Target, the tRNA threonylcarbamoyladenosine biosynthesis protein TsaE from Bacteroidota: MELLVKHPRELDACARALLQTPDLPRVWTFSGPLGAGKTALIQALCRQLGVEEPVTSPTFALINVYACSPDFGGSVFHIDLYRLESVEEALQLGIEEYLDSGRFCFIEWPELLEPLLPERCAHVRIEPLEDSSRKILFLLD

Starting design, a 71-residue minibinder: DEERRIRRYRRLFEGMTREELEELLEMYEKWYIKYMKKREKNKKAKKADRILRRLKILIKVIKELLKERER

Folding the sequences together gives this model.
């Protein structure tokens, strides 16, 4: 699936459309260049899931946990692997428990953990275009 | 199925520098060796087989990308 986002105000509608996908995996990866809008789209997704607190990138803590609507399992994990130096560091922090939890997991910079991902994931790639719009590529395993 | 995974991995590594790819390759190769040792001790670990299979593909893709950039 490919979506075009012309303005940031369209992100909530984009997130809502993505969440309406049938048989939706709960572990999602986000890729694209720095500044592409990965965190902004994650913020919009969290709003659609009923997260009311501010969603920020967990730059120093690998994982932030947010309360969400019970309809979506009650919690959402925002995972940012930008600072991760080794897979052992992630394993010591218990990353596998989050991936196997059945909760939504939104993962920025997923490259190092690709081997550990569940068999079915959603993959989001955000590509900035020359006119400041964003192309959102959404692929299911 | 494997071809689809290869195409996704190539896209995932798009935009990474040569140095970043070499660092990631080194990490994947170390990981592969560690999981081969763990698998020899616990042969019922189907999760370990999946991880090793994915690491093989990731390593292959990065090596191909590095070769392409030399030309």
């Amino acid at each position: 699936m490919e979506l075009l986002v012309k303005h940031p105000r369209e992100l909530d509608a984009c997130a809502r459309a993505l969440l309406q996908t049938p048989d939706l995996p709960r572990v999602w990866t986000f890729s694209g260049p720095l500044g592409a809008g990965k965190t902004a789209l994650i913020q919009a997704l969290c709003r659609q899931l009923g997260v009311e607190e501010p969603v920020t990138s967990p730059t120093f803590a690998l994982i932030n946990v947010y309360a969400c609507s019970p309809d979506f399992g009650g919690s959402v994990f925002h995972i940012d692997l930008y600072r991760l130096e080794s897979v052992e560091e992630a394993l010591q922090l218990g990353i596998e428990e989050y991936l196997d939890s059945g909760r939504f997991c939104f993962i920025e910079w997923p490259e190092l953990l690709e081997p550990l991902l569940p068999e079915r994931c959603a993959h989001v790639r955000i590509e900035p275009l020359e006119d400041s719009s964003r192309k959102i590529l959404f692929l299911l395993d | 199925d494997e071809e689809r995974r290869i195409r996704r991995y190539r896209r995932l590594f798009e935009g990474m520098t040569r140095e970043e790819l070499e660092e990631l390759l080194e990490m994947y190769e170390k990981w592969y060796i560690k999981y081969m040792k763990k698998r020899e001790k616990n042969k019922k670990a189907k999760k370990a087989d999946r991880i090793l299979r994915r690491l093989k593909i990731l390593i292959k893709v990065i090596k191909e990308l590095l070769k392409e950039r030399e030309r």

Every structure and every effect on binding described here was predicted by computer, not measured.

## Round 1: p.Arg8Tyr + p.Arg50Glu

Arg8, on the binder's first helix, forms a salt bridge with the target's Glu114 and both hydrogen-bonds to and packs against its His123. Arg50, on the third helix, lies against the target's Glu119. With both mutations, the design is predicted to bind far more weakly, so the starting design remains the best so far. The model gives no dependable placement for the new side chains. Charge is a plausible reason: Tyr8 cannot keep the salt bridge, and Glu50 would bring a negative charge towards Glu119.

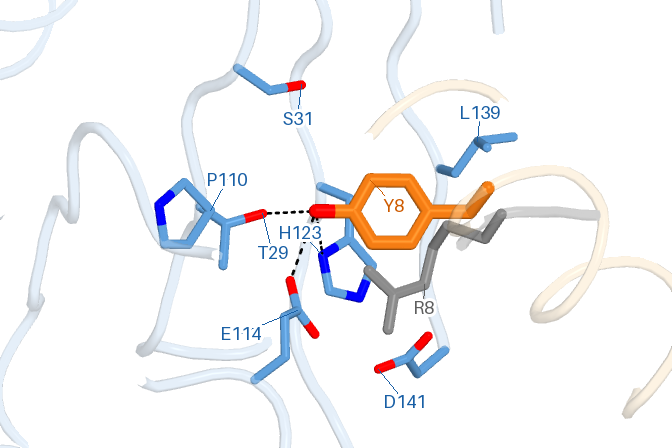
Close-up of p.Arg8Tyr, with the old side chain in gray, the new one in orange and target residues including Glu114, His123 and Leu139 in blue. These views use one predicted model apiece and draw its polar contacts as dashes; the description keeps to bonds found in a majority of the models.

## Round 2: p.Leu12Phe + p.Arg54Gly

The binder's Leu12, on helix 1, packs against the target's Glu111 and Glu114. Arg54, on helix 3, hydrogen-bonds to the backbone of the target's Pro115, Leu117 and Pro118, and also packs on Pro115. Together the mutations are predicted to impair binding severely, and neither is kept. No reliable new contacts can be read from the model. Gly54 has no side chain with which to replace Arg54's contacts, which may be part of the problem; the share due to Phe12 is unknown.

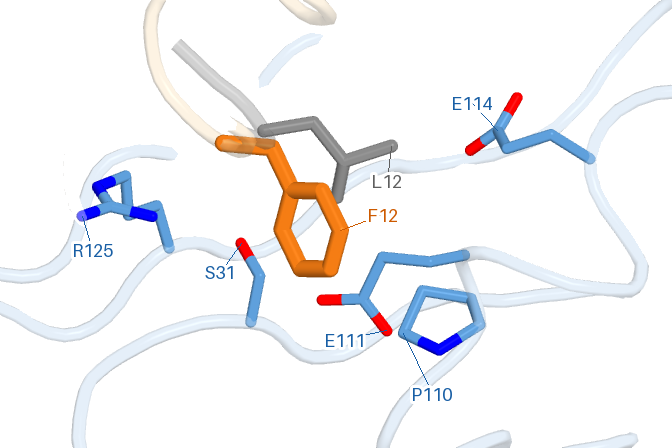
Close-up of p.Leu12Phe, laid onto the earlier design's pose, with target residues including Glu111, Glu114 and Arg125.

## Round 3: p.Arg8Ala + p.Lys47Glu

Arg8 is changed again, this time to a small, nonpolar residue. Its partner mutation is at Lys47 on the binder's helix 3, which forms salt bridges with the target's Glu96 and Asp100. The pair is predicted to bind far more weakly, and the best design so far stands. Again the model offers no trustworthy interface. Both changes remove a positive charge that faces acidic target residues, and Glu47 would probably repel them.

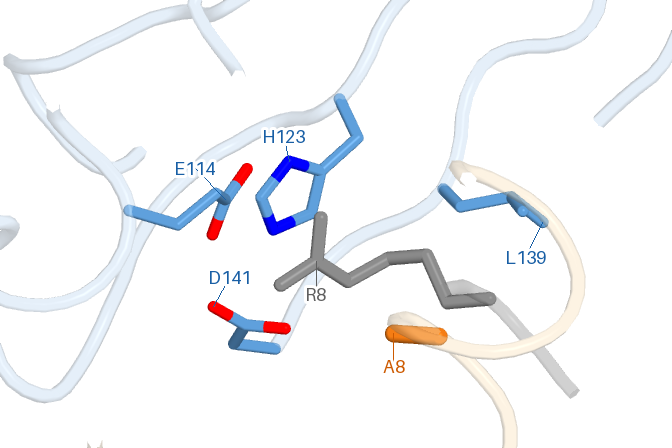
Close-up of p.Arg8Ala, with the target's Glu114, His123, Leu139 and Asp141.

## Round 4: p.Arg11Trp + p.Ile51Leu + p.Arg54Thr + p.Leu55Val

Arg11, on the binder's helix 1, pairs with the target's Glu127 but also sits close to the like-charged Arg125. On helix 3, Ile51 packs on the target's Pro115 and Leu116, Arg54 makes its backbone hydrogen bonds, and Leu55 packs on Pro115. This combination is predicted to bind more weakly and is dropped. Trp11 still packs on Arg125 but loses the salt bridge; Leu51, Thr54 and Val55 all touch only Pro115. The lost polar contacts probably matter, though four mutations at once leave the blame unassigned.

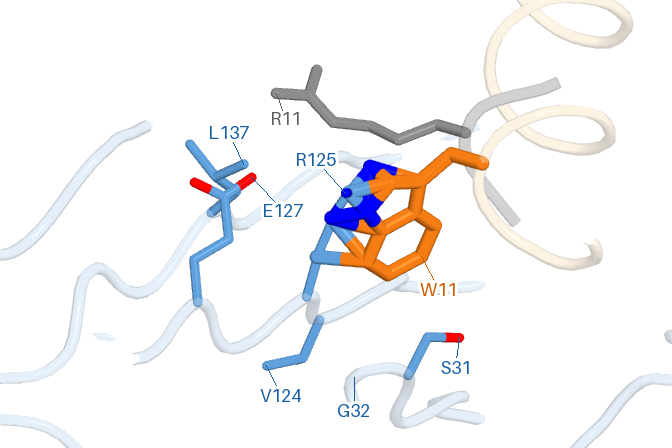
Close-up of p.Arg11Trp, with target residues including Arg125, Glu127 and Leu137.

## Round 5: p.Gly15Asp + p.Leu24Phe

Gly15 lies in the loop after the binder's first helix and has no steady contact with the target. Leu24, on helix 2, packs on the target's Leu112. With both changes, the binder is predicted to bind more tightly and becomes the best design so far. Asp15 forms a salt bridge with the target's Arg125, while Phe24 packs on Glu111, where the binder's Phe13 and Met16 now pack too. An acid facing Arg125 makes good sense by charge, but the two mutations' contributions cannot be separated.

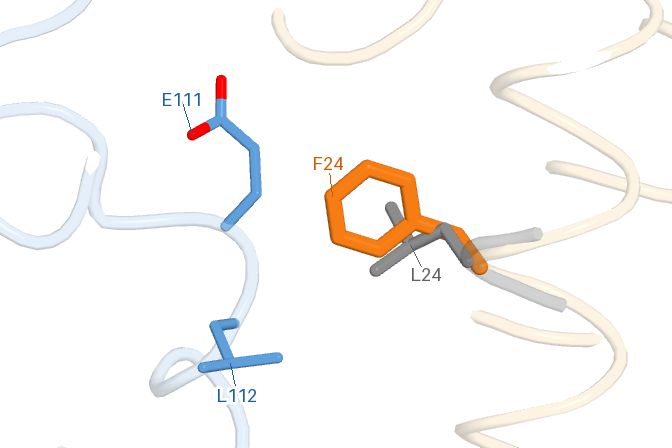
Close-up of p.Leu24Phe, with the target's Glu111 and Leu112.

## Round 6: p.Arg4Lys + p.Tyr9Asp + p.Ile51Met + p.Leu58Ile

On helix 1, the binder's Arg4 hydrogen-bonds to the backbone of the target's Leu140, and Tyr9 packs on Glu114. On helix 3, Ile51 packs on Pro115 and Leu116, and Leu58 on Pro115. The four mutations together are predicted to weaken binding greatly, so none is carried forward. The modelled interface is too uncertain to interpret. Asp9 may be a liability, since it would place a negative charge near Glu114.

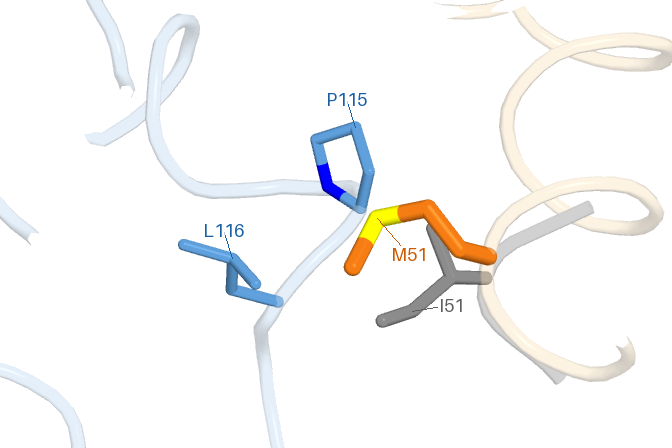
Close-up of p.Ile51Met, with the target's Pro115 and Leu116.

## Round 7: p.Arg54Met

This single mutation tests Arg54, which now packs on the target's Pro115 and hydrogen-bonds to the backbone of Leu117 and Pro118. Binding is predicted to be weaker, and Arg54 stays. Met54 keeps the packing on Pro115 but not the hydrogen bonds, as expected of a nonpolar side chain. The binder's Arg50 picks up a hydrogen bond to the backbone of Leu117, apparently without making up the loss.

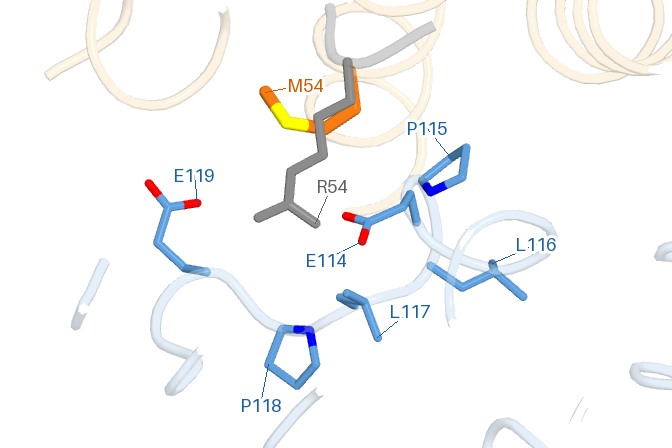
Close-up of p.Arg54Met, with target residues including Pro115, Leu117 and Pro118.

## Round 8: p.Arg7Ala + p.Leu12Met + p.Glu14Ser + p.Met16Phe

Arg7 and Glu14, both on the binder's helix 1, have no steady target contact at this stage. Leu12 packs on the target's Glu111 and Glu114, and Met16, in the loop, on Glu111. The set is predicted to improve binding and is carried forward as the best design so far. Phe16 now reaches Trp109 as well as Glu111, Ser14 hydrogen-bonds to Arg125, and Met12 keeps only Glu111. Elsewhere, the binder's Arg5 and Tyr9 gain polar contacts with Glu114. Phe16's larger aromatic surface may help, but no single mutation can claim the gain.

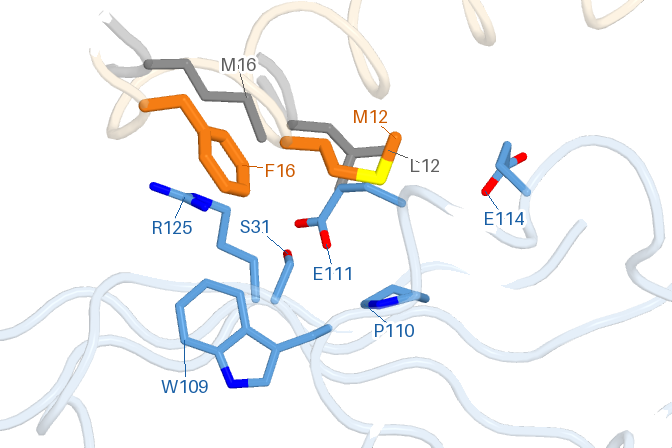
Close-up of p.Leu12Met and p.Met16Phe, with target residues including Trp109, Glu111, Glu114 and Arg125.

## Round 9: p.Arg54Asn

In the new best design, the binder's Arg54 hydrogen-bonds to the backbone of the target's Glu114, Pro115, Leu117 and Pro118. Replacing it with Asn is predicted to impair binding, so Arg54 is retained. Asn54 is polar but shorter, and keeps only the hydrogen bond to Pro115, which fits a problem of reach. The binder's Arg5 also loses its salt bridge with Glu114, while Arg53 gains one with Glu119.

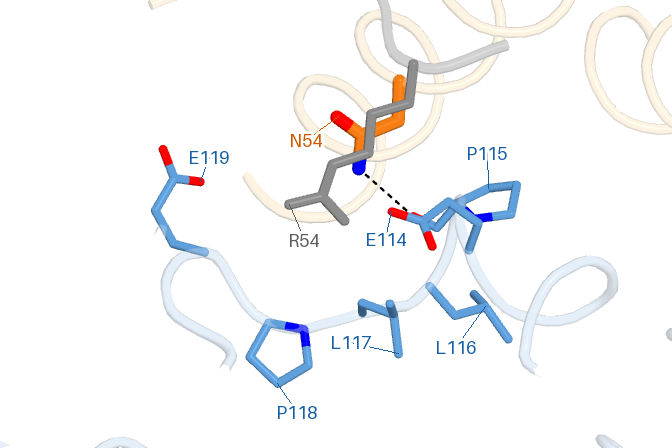
Close-up of p.Arg54Asn, with target residues including Glu114, Pro115, Leu117 and Pro118.

## Round 10: p.Arg54Tyr

Here the same Arg54 gives way to a large aromatic residue. The variant is predicted to bind more weakly than the best design so far, which is unchanged. Tyr54 packs on the target's Pro115 but makes none of the backbone hydrogen bonds. Bulk alone does not seem to replace arginine's charged, multiply hydrogen-bonding end.

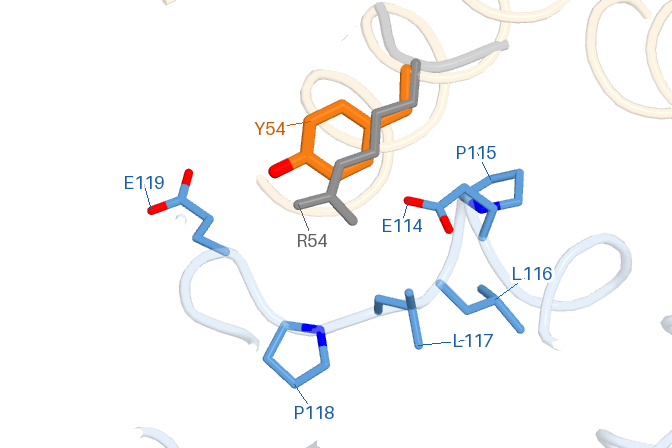
Close-up of p.Arg54Tyr, with target residues including Glu114, Pro115, Leu117 and Pro118.

## Round 11: p.Arg11Met + p.Arg69His

The binder's Arg11 now packs on the target's Arg125 and Leu137, and its backbone hydrogen-bonds to Arg125. Arg69, towards the end of helix 3, has no steady target contact. Predicted binding is about the same, and the best design so far is kept. Met11 preserves all of these contacts, probably because the hydrogen bond comes from the backbone and the packing needs no charge. His69, like Arg69, touches nothing steadily.

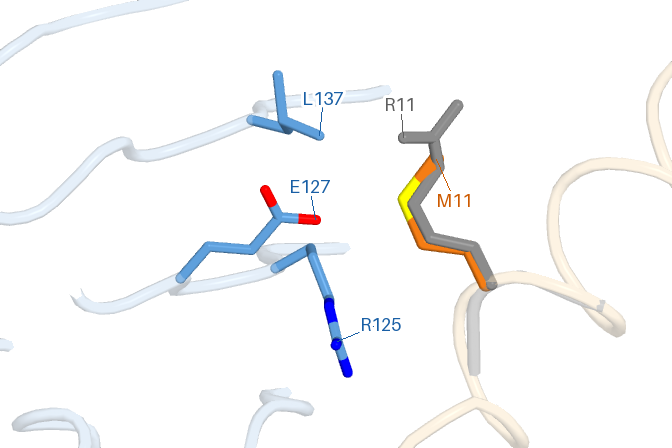
Close-up of p.Arg11Met, with the target's Arg125, Glu127 and Leu137.

## Round 12: p.Arg11Met + p.Glu23Gly + p.Lys34Met + p.Arg54Asn

Met11 returns alongside three other mutations. On the binder's helix 2, Glu23 has no steady target contact and Lys34 forms a salt bridge with the target's Glu88; Arg54 holds its backbone hydrogen bonds. The combination is predicted to bind more weakly and goes no further. Met11 again keeps its contacts, but Met34 only grazes Val87 and Leu91, and Asn54 keeps only Pro115. Losing polar contacts at 34 and 54 is a reasonable explanation, though the effect of Gly23 is not isolated.

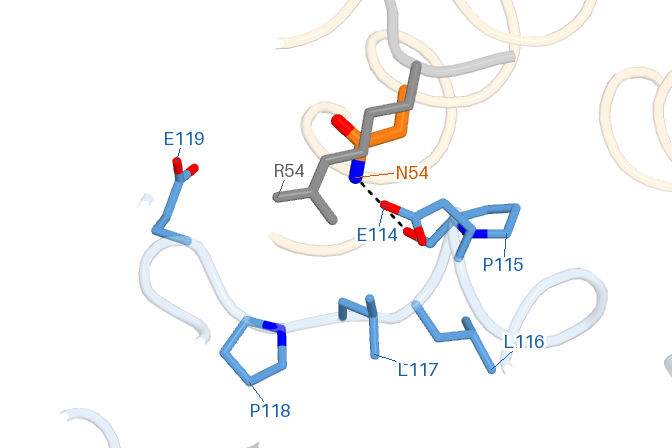
Close-up of p.Arg54Asn, with target residues including Glu114, Pro115, Leu117 and Pro118.

## Round 13: p.Arg11Met

Now the Arg11 mutation is made alone, in the same setting beside the target's Arg125 and Leu137. No real change in binding is predicted, and Arg11 stays in the best design so far. Met11 makes the same contacts as before, which suggests that the arginine's charge adds little here.

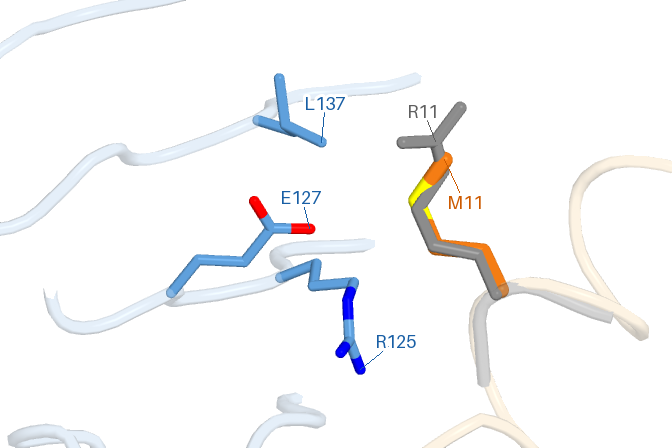
Close-up of p.Arg11Met on its own, with the target's Arg125, Glu127 and Leu137.

## Round 14: p.Phe13Lys

Phe13, near the end of the binder's helix 1, packs on the target's Glu111. Changing it to Lys is predicted to weaken binding greatly, and the mutation is rejected. Lys13 still packs on Glu111, but three neighboring hydrogen bonds vanish: Tyr9 to Glu114, and Ser14 and the backbone of Arg11 to Arg125. Opposite charges might have been expected to help, so the contact at 13 does not itself explain the loss; the missing aromatic ring may matter.

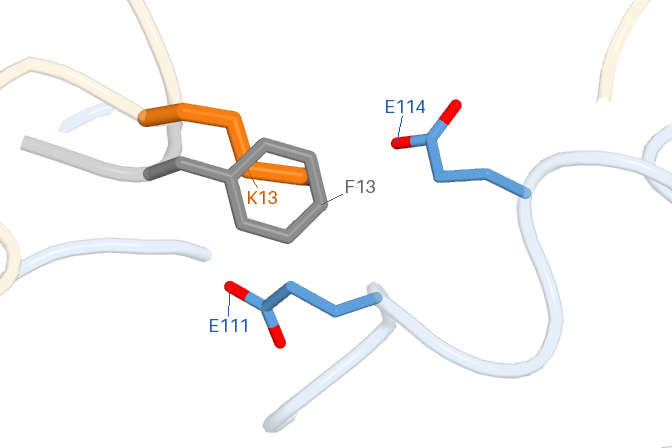
Close-up of p.Phe13Lys, with the target's Glu111 and Glu114.

## Round 15: p.Met27Lys

Met27, on the binder's helix 2, packs on the target's Leu112. Its replacement by Lys is predicted to produce tighter binding, giving a new best design so far. Lys27 still packs on Leu112 and adds a hydrogen bond to the backbone of Glu85. The binder's Phe24 and Tyr28 now pack on Leu112 too. Lysine probably suits this spot because its long chain can pack while its charged end makes a polar contact.

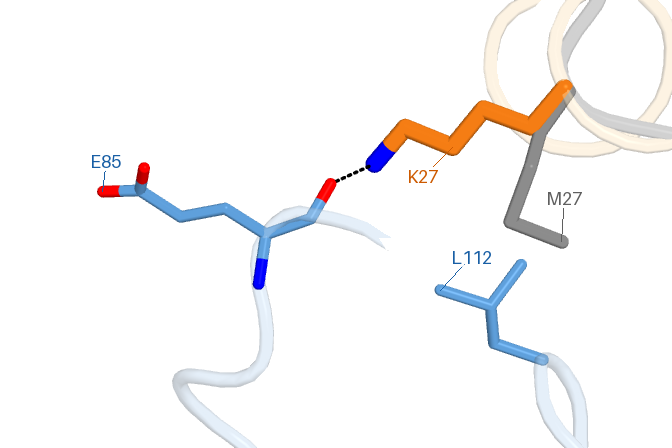
Close-up of p.Met27Lys, with the target's Glu85 and Leu112.

## Round 16: p.Arg11Met + p.Lys27Ala + p.Trp31Ala + p.Arg54Tyr

This set changes Arg11, the new Lys27 and Arg54, along with Trp31, a helix 2 residue that packs on the target's Val87, Pro115 and Leu116. Predicted binding is about the same, so the best design so far is not replaced. Ala27 makes only slight contact, Ala31 keeps just Val87, and Tyr54 loses the backbone hydrogen bonds. New contacts appear elsewhere, including Arg8 with Leu139 and Met12 with Glu114, but the contacts do not clearly explain why so much loss costs so little.

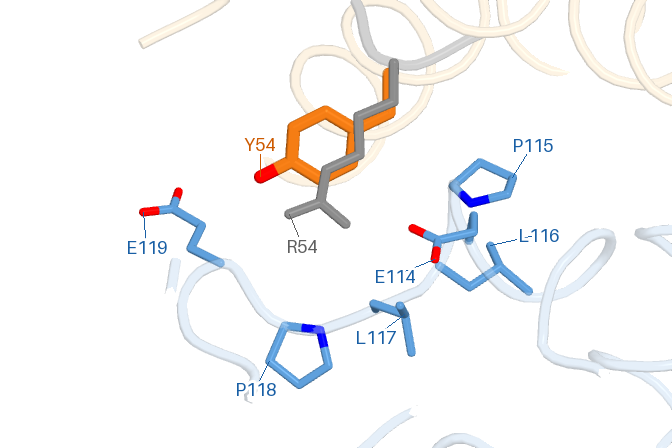
Close-up of p.Arg54Tyr, with target residues including Glu114, Pro115, Leu117 and Pro118.

## The best design overall

The best design is the one from round 15. It carries p.Arg7Ala, p.Leu12Met, p.Glu14Ser, p.Gly15Asp, p.Met16Phe, p.Leu24Phe and p.Met27Lys, and is predicted to bind far more tightly than the starting design.

Final design: DEERRIARYRRMFSDFTREELEEFLEKYEKWYIKYMKKREKNKKAKKADRILRRLKILIKVIKELLKERER

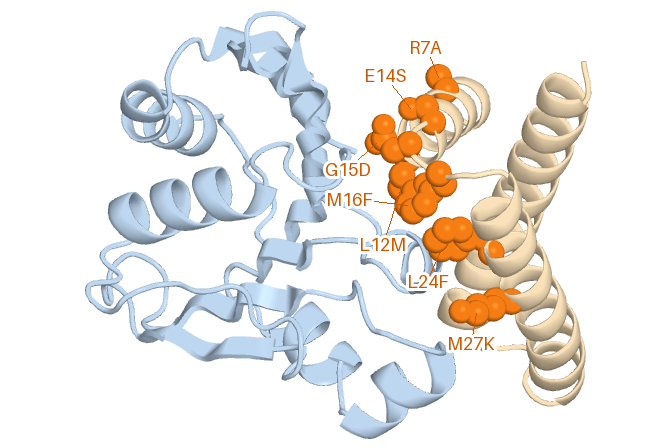
The whole final complex, with the target in pale blue, the binder in pale orange and the side chains that differ from the start as orange spheres.

## What this target wants from a binder

The predictions favor a binder that reads the target's stretch from Trp109 to Glu119 with both greasy and charged side chains. The clearest position is 54, where a long arginine can hydrogen-bond to the target's backbone and pack on Pro115. Met, Asn and Tyr each looked worse there alone, although Tyr was tolerated in one combination.

Position 13 favors an aromatic residue over lysine. Position 27 favors lysine over methionine, though alanine there was also tolerated within that same combination, as was alanine at 31. Phe at 16 and 24 and Asp at 15 came with predicted gains, but only in company.

Charge should complement the surface. Positive residues at 8, 34 and 47 face target acids, and acidic or polar residues at 14 and 15 suit Arg125. Replacing those positive residues coincided with weaker predicted binding, always alongside other mutations. Acidic residues at 9, 47 and 50 are best avoided, with the same caution. Position 11 is more forgiving: Met matches Arg, which leaves room for other design needs.